# Designing a minibinder against a C-type lectin domain

The target is a C-type lectin domain-containing protein from Cyprinodontiformes.

Target sequence: RSRCFRYFSYSYTWAQAENYCRAQGGNLATAPTNSEYDWLRSFIYSQANTYRLSWIGGSDSQQDRIWFWSDGSRFQFNDWCNSGPPSSGTYNCLAVNYPISSCYCGIARPCNYRYPFVCAKN

Starting binder, the first template: MSDEKPKTFNLEITLKSGKVVKERVRVYPNGDAEINVDFPDSLTPEELIEASEKAIKIAKEKAQ

All structures and outcomes here come from comparing computer predictions, not from measurement.

## Step 1: Leu48→Phe

Problem: Leu48, in the binder's helix, rests against target Trp39. Does Leu48→Phe undermine what the template already does well?

Solution: Yes, it severely undermines predicted binding. Phe48 only grazes target Trp39, and binder Asn36 loses its hydrogen bond to target Ser2. The rigid ring probably fits this space less well than leucine.

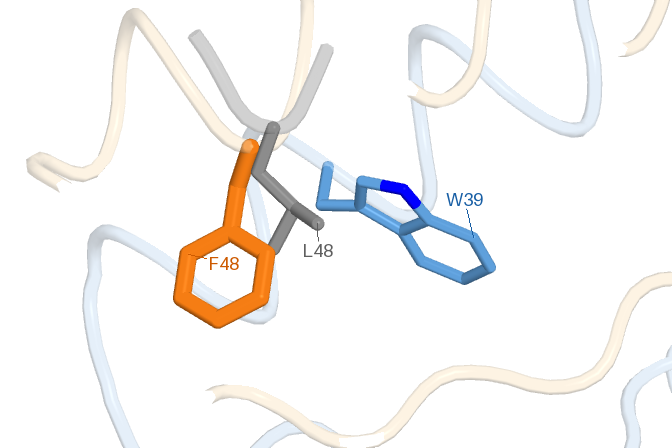
Leu48→Phe beside target Trp39, with the old side chain gray, the new one orange and the target blue. Here and below, any dashes link polar atoms that lie close in one sampled model; the discussion ignores those that don't recur across predictions.

## Step 2: Leu48→Asp

Problem: The same leucine offers target Trp39 a nonpolar surface. Is Leu48→Asp predicted to strengthen or weaken binding?

Solution: It is predicted to weaken it greatly, and no reliable bound arrangement emerges. A short, charged side chain is likely a poor partner for the indole ring.

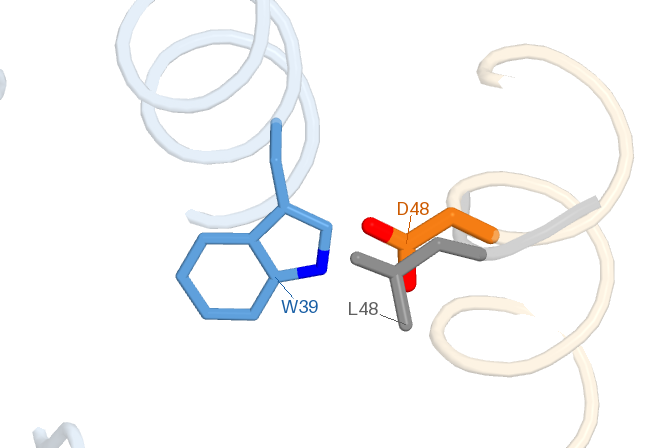
Leu48→Asp overlaid on the template's pose, near target Trp39.

## Step 3: Ala33→Glu, Phe39→Asp, Leu48→Phe, Glu53→Gln

Problem: Binder Ala33 and Glu53 hydrogen-bond to target Gln47 and Ser42, respectively, and Leu48 touches target Trp39. The binder's loop residue Phe39 pairs backbones with target Arg1 and lies against target Phe5, Glu36 and Trp39. Is this set favourable or unfavourable for binding?

Solution: Very unfavourable in the prediction, which cannot place the binder with confidence. Losing the Phe39 ring may hurt, but Leu48→Phe is already damaging alone.

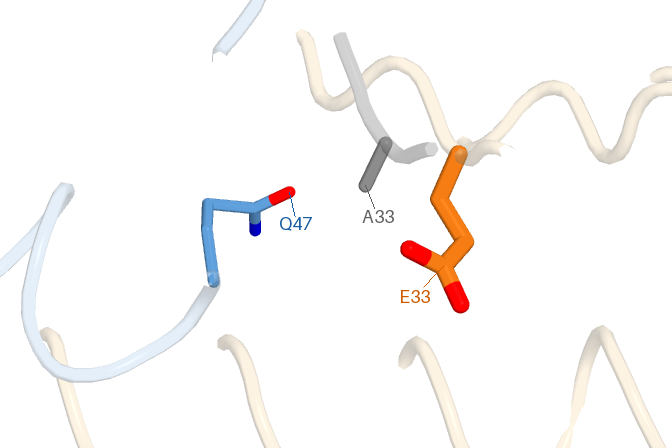
Ala33→Glu with target Gln47.

## Step 4: Ala33→Tyr, Glu34→Tyr, Phe39→Val, Pro45→Asn

Problem: Glu34, on the binder's third strand, touches target Cys4 and Arg6 and forms a salt bridge with target Lys121. Binder Ala33, Phe39 and Pro45 meet target Gln47, Trp39 and Ser35, respectively. Do these mutations undermine the template?

Solution: Yes, predicted binding falls sharply, and the pose is uncertain. Removing the salt bridge and shrinking the loop's nonpolar side chain could both contribute.

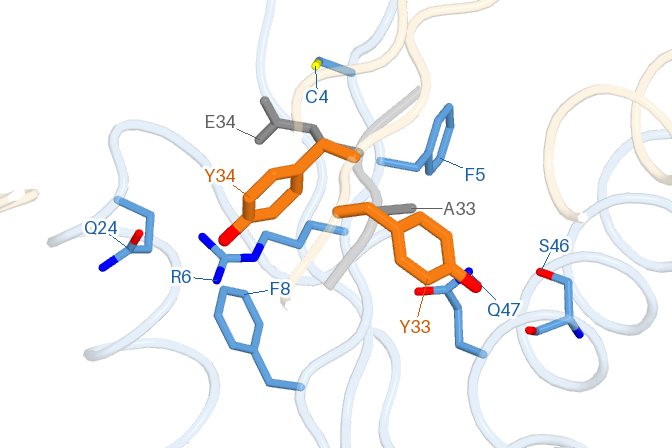
Glu34→Tyr and Ala33→Tyr overlaid on the template's pose, near target Cys4, Arg6 and Gln47.

## Step 5: Tyr28→Gly, Ile35→Val, Leu48→Phe, Ile49→Ala

Problem: Binder Tyr28 leans on target Arg6, while Ile35 pairs backbones with target Phe5 and touches target Trp39 and Phe43. Binder Leu48 and Ile49 also meet that tryptophan. Should this variant strengthen or weaken binding?

Solution: It is predicted to weaken it greatly, leaving no dependable pose. Three side chains shrink, plausibly adding lost packing to the cost of Leu48→Phe.

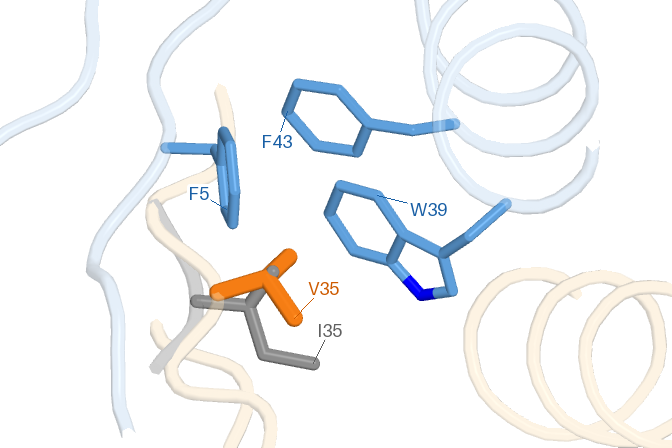
Ile35→Val among target Phe5, Trp39 and Phe43.

## Step 6: Glu34→Arg, Asp38→Met, Phe39→Trp, Ile49→Glu

Problem: Binder Glu34 pairs with target Lys121, binder Asp38 hydrogen-bonds to the backbone of target Ser2, and binder Phe39 and Ile49 contact target Trp39. Is this combination favourable or unfavourable?

Solution: Strongly unfavourable, as modelled, with the binder's position unresolved. Arginine may be repelled by target Arg6 and Lys121, though its effect is not isolated.

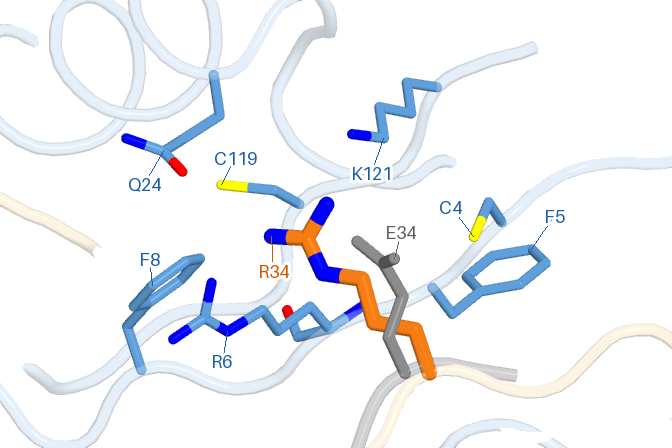
Glu34→Arg overlaid on the template's pose, near target Cys4, Arg6 and Lys121.

## Step 7: Glu34→Phe

Problem: Binder Glu34 holds a negative charge beside target Arg6 and Lys121. Does Glu34→Phe undermine the template?

Solution: Yes, predicted binding suffers badly, and no trustworthy pose remains. The likely reason is that a bulky, neutral ring cannot complement those positive charges.

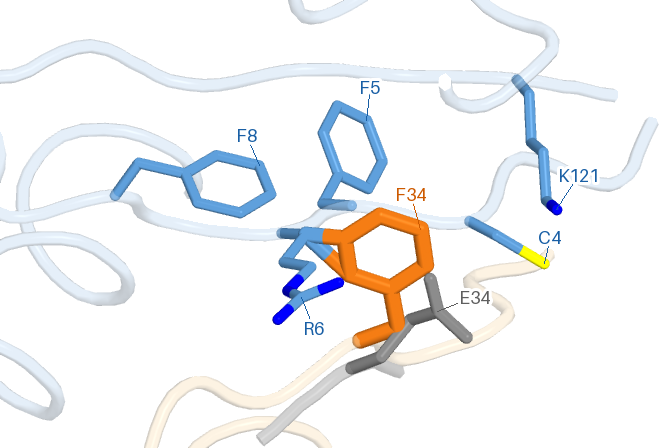
Glu34→Phe with target Cys4, Arg6 and Lys121.

## Step 8: Glu34→Trp

Problem: An indole replaces the same glutamate, the salt-bridge partner of target Lys121. Is Glu34→Trp predicted to strengthen or weaken binding?

Solution: It is predicted to weaken it markedly, again without a settled pose. Tryptophan can stack against cations, but here that apparently cannot substitute for the acid.

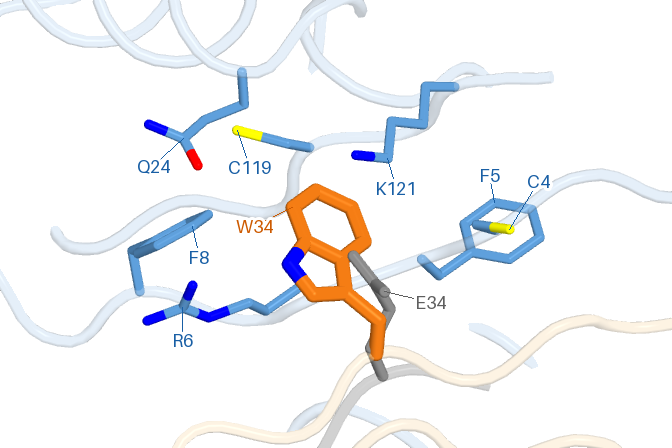
Glu34→Trp with target Arg6, Phe8 and Lys121.

## Step 9: Glu34→Trp, Leu48→Val

Problem: Binder Glu34 contacts target Cys4, Arg6 and Lys121, and binder Leu48 contacts target Trp39. State whether this pair of mutations is favourable or unfavourable.

Solution: Highly unfavourable for predicted binding, with contacts too uncertain to read. Glu34→Trp could explain this alone, so the valine's effect remains unknown.

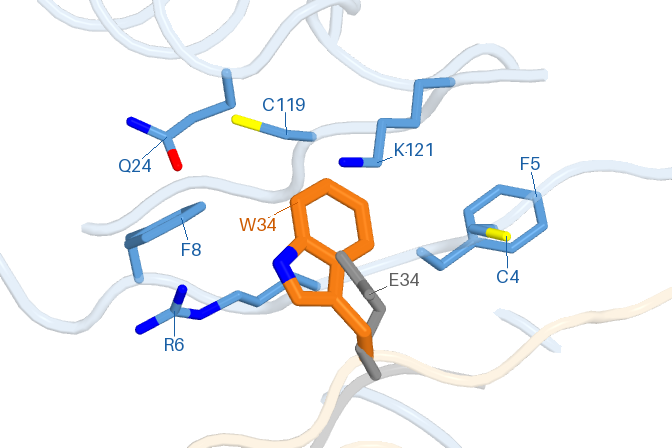
Glu34→Trp near target Cys4, Arg6 and Lys121.

## Step 10: Met1→Phe, Asn36→Ser, Pro45→Ser, Ile56→Leu

Problem: Binder Met1 has no stable partner, and Asn36 hydrogen-bonds to target Ser2. In the binder's helix, Pro45 touches target Ser35 and Ile56 touches target Phe43. Do these mutations undermine the template?

Solution: No, they are predicted to build on it, and this variant becomes the template. Phe1 settles against target Cys4, Arg6, Phe8, Gln24, Cys119, Ala120 and Lys121. Binder Ser45 and Leu56 keep their predecessors' partners, Ser36 only brushes the target, and binder Val37 loses touch with target Phe5. The ring's added packing may explain the gain, but any of the four mutations could contribute.

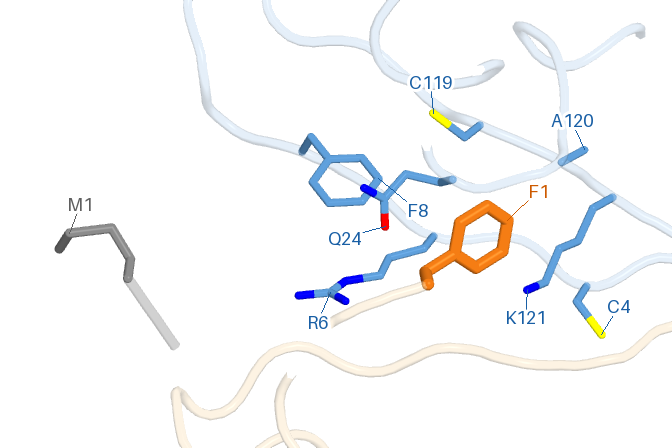
Met1→Phe near target Cys4, Phe8 and Lys121, with the old binder overlaid on the new pose.

## Step 11: Leu48→Lys, Leu56→Pro

Problem: Binder Leu48 now just skims target Ser35 and Trp39, while binder Leu56 rests on target Phe43. Should these mutations strengthen or weaken binding?

Solution: They are predicted to weaken it severely, and the binder finds no clear seat. Proline may disrupt the helix, and lysine may be ill suited to the edge of a nonpolar patch.

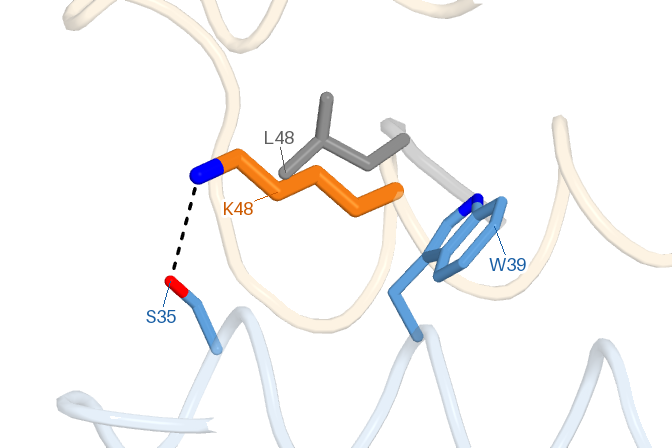
Leu48→Lys with target Ser35 and Trp39.

## Step 12: Tyr28→Asp, Ala33→Asp, Val37→Phe, Ser45→His

Problem: Binder Tyr28, Ala33 and Ser45 meet target Arg6, Gln47 and Ser35, respectively. Binder Val37 pairs backbones with target Arg3 and touches target Trp39. Is this set favourable or unfavourable?

Solution: Very unfavourable in the prediction, which gives no reliable complex. Phe37 might crowd the tryptophan, but there are no dependable contacts to identify the cause.

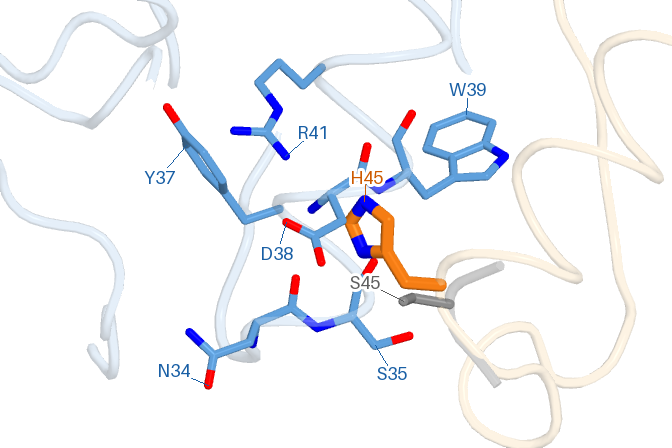
Ser45→His overlaid on the template's pose, near target Ser35, Asp38 and Trp39.

## Step 13: Glu34→Asp, Ile35→Leu, Ile49→Met, Ser52→Val

Problem: Binder Glu34 still touches target Cys4 and Arg6, now without its salt bridge. Binder Ile35, Ile49 and Ser52 surround target Trp39, the serine hydrogen-bonding to it. Do these mutations undermine the template?

Solution: Yes, predicted binding drops steeply, and the pose becomes doubtful. Valine lacks the serine's hydroxyl, and even conservative shape changes may add up around a closely packed ring.

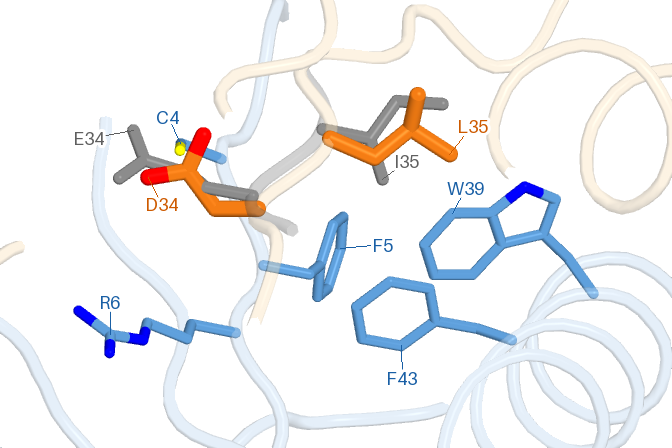
Ile35→Leu and Glu34→Asp with target Phe5, Arg6, Trp39 and Phe43.

## Step 14: Glu53→Gln

Problem: Glu53, in the binder's helix, hydrogen-bonds to target Ser42. Is Glu53→Gln predicted to strengthen or weaken binding?

Solution: It is predicted to strengthen it, and joins the template. Gln53 lies against target Ser42, keeps the hydrogen bond and adds another to its backbone. An amide can donate as well as accept hydrogen bonds, which probably explains the gain. In step 3, the accompanying mutations may have masked this benefit.

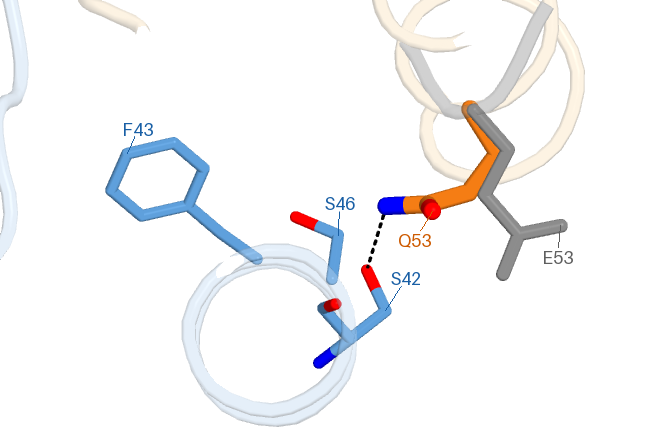
Glu53→Gln with target Ser42, Phe43 and Ser46.

## Step 15: Phe1→Gln, Val37→Tyr, Asp38→Gln, Ile49→Leu

Problem: Binder Phe1 covers the patch around target Cys4, binder Asp38 touches target Ser2, and binder Val37 and Ile49 meet target Trp39. State whether this set is favourable or unfavourable.

Solution: Strongly unfavourable, as computed, with no credible pose. Losing the Phe1 ring or crowding position 37 could be responsible. As in step 12, the aromatic at 37 is not tested alone.

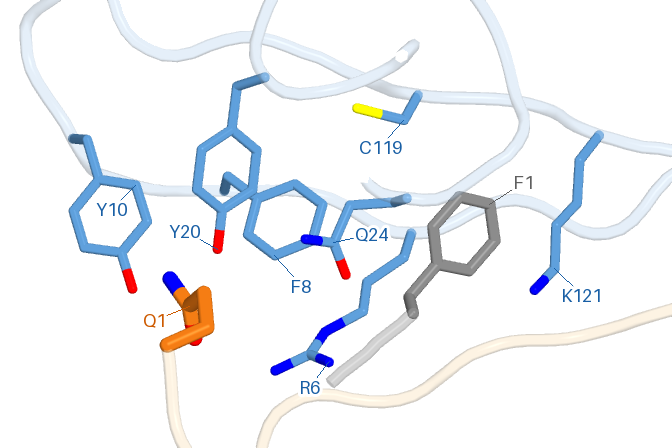
Phe1→Gln overlaid on the template's pose, near target Phe8, Gln24 and Lys121.

## Step 16: Arg26→Trp, Ala33→Gln

Problem: Arg26, on the binder's second strand, makes no lasting target contact. Ala33, on the third, has a backbone hydrogen bond to target Gln47. Does this pair of mutations undermine the template?

Solution: No, it improves predicted binding, and both are carried forward. Trp26 rests on target Cys4, and Gln33 adds a second hydrogen bond to target Gln47. Binder Ser36 gains a hydrogen bond to target Ser2 and binder Asp38 reaches target Arg1, although Phe1 leaves target Arg6 and Gln24. The new ring and amide plausibly both help.

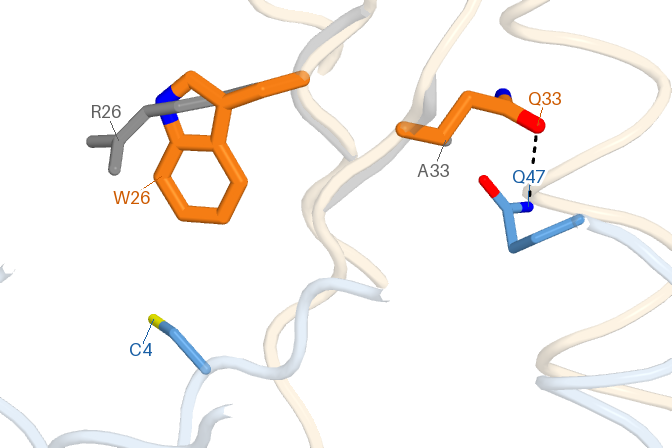
Ala33→Gln and Arg26→Trp with target Gln47 and Cys4.

## Step 17: Ser36→Trp, Val37→Ala, Ser45→Pro, Ser52→Ala

Problem: Binder Ser36, Ser45 and Ser52 hydrogen-bond to target Ser2, Asp38 and Trp39, respectively. Binder Val37 contacts target Arg3 and Trp39. Should this variant strengthen or weaken binding?

Solution: It is predicted to weaken it. Trp36 keeps a bond to target Ser2 and touches target Cys4, while Ala37 preserves the backbone pairing and reaches target Phe5. However, binder positions 45 and 52 lose their hydrogen bonds, and binder Asp38 leaves target Arg1. These losses seem to outweigh the added packing.

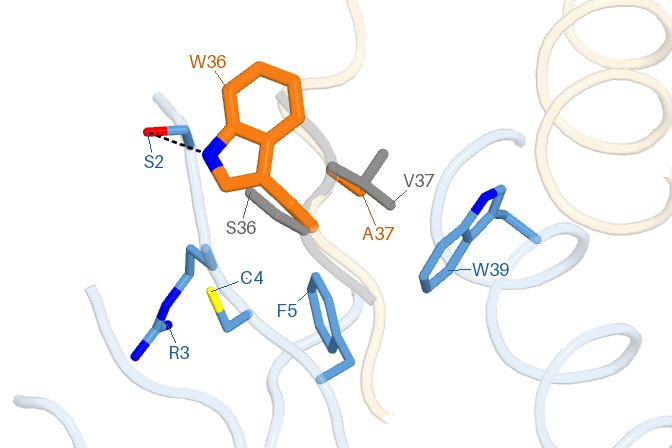
Val37→Ala and Ser36→Trp with target Ser2, Arg3, Cys4, Phe5 and Trp39.

## Step 18: Asp3→Asn, Glu34→Ser, Pro40→Ala, Ile49→Val

Problem: Binder loop residues Asp3 and Pro40 have no regular target partners. Binder Glu34 touches target Cys4 and Arg6, and binder Ile49 touches target Asp38, Trp39 and Ser42. Is this set favourable or unfavourable?

Solution: Unfavourable for predicted binding. Ser34 loses target Cys4, Val49 loses target Asp38, and Ala40 merely grazes target Arg1. The shorter side chains at 34 and 49 may cost more than Phe1 recovers by touching target Cys4, Phe5 and Arg6.

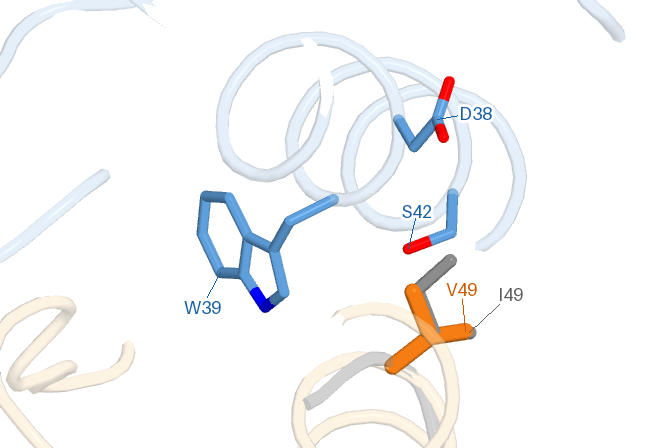
Ile49→Val with target Asp38, Trp39 and Ser42.

## Step 19: Asp3→Tyr

Problem: Asp3, near the binder's N-terminus, has no consistent contact with the target. Does Asp3→Tyr undermine the template?

Solution: No, predicted binding keeps pace, and the template stays unchanged. Binder Asp38 loses touch with target Arg1, but Tyr3 finds no stable partner either, which probably explains why the swap matters so little.

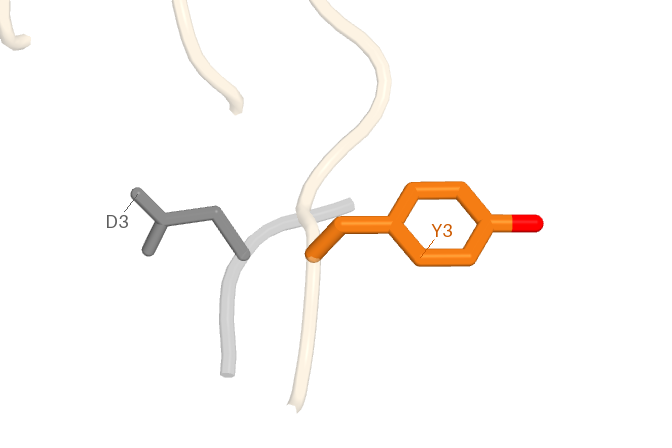
Asp3→Tyr, with the old binder overlaid on the new pose and no target residue close enough to draw.

## The resulting design

The best design comes from step 16 and carries Met1→Phe, Arg26→Trp, Ala33→Gln, Asn36→Ser, Pro45→Ser, Glu53→Gln and Ile56→Leu. It is predicted to bind far better than the starting binder, with a confidently modelled interface.

Final sequence: FSDEKPKTFNLEITLKSGKVVKERVWVYPNGDQEISVDFPDSLTSEELIEASQKALKIAKEKAQ

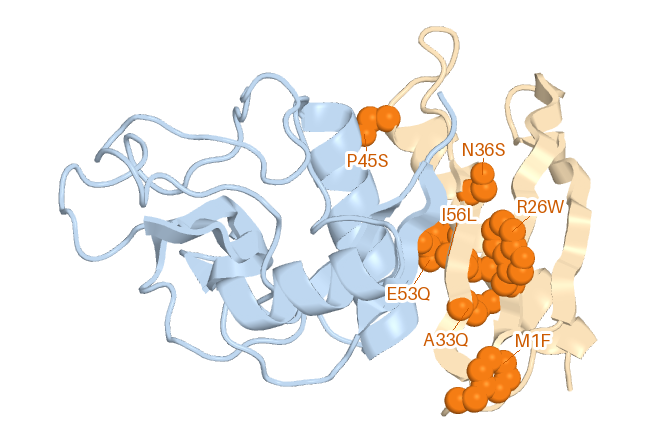
The final complex, with the target pale blue, the binder pale orange and side chains that differ from the start as orange spheres.

## What this target wants from a binder

The predictions favour a strand that pairs with target Phe5 and Arg3 through the backbones of binder Ile35 and Val37. These two nonpolar side chains join binder Phe39 and Ile49 around target Trp39, while binder Ile35 and Leu56 cover target Phe43.

Around this core, they favour neutral hydrogen-bonding groups. Binder Gln53 against target Ser42 is the only gain isolated by a single mutation. Binder Gln33 and the serines at 36, 45 and 52 are supported only in combination, as are the rings at 1 and 26, and Phe1 is not a firm part of the final interface. Near target Arg6, the favoured design keeps binder Tyr28 and the acids Asp32 and Glu34.

The predictions argue most directly against phenylalanine or tryptophan at binder position 34, and phenylalanine or aspartate at 48. More tentatively, they discourage large rings at 37, small residues at 39, proline at 56 and the removal of hydrogen bonds to the target's helix.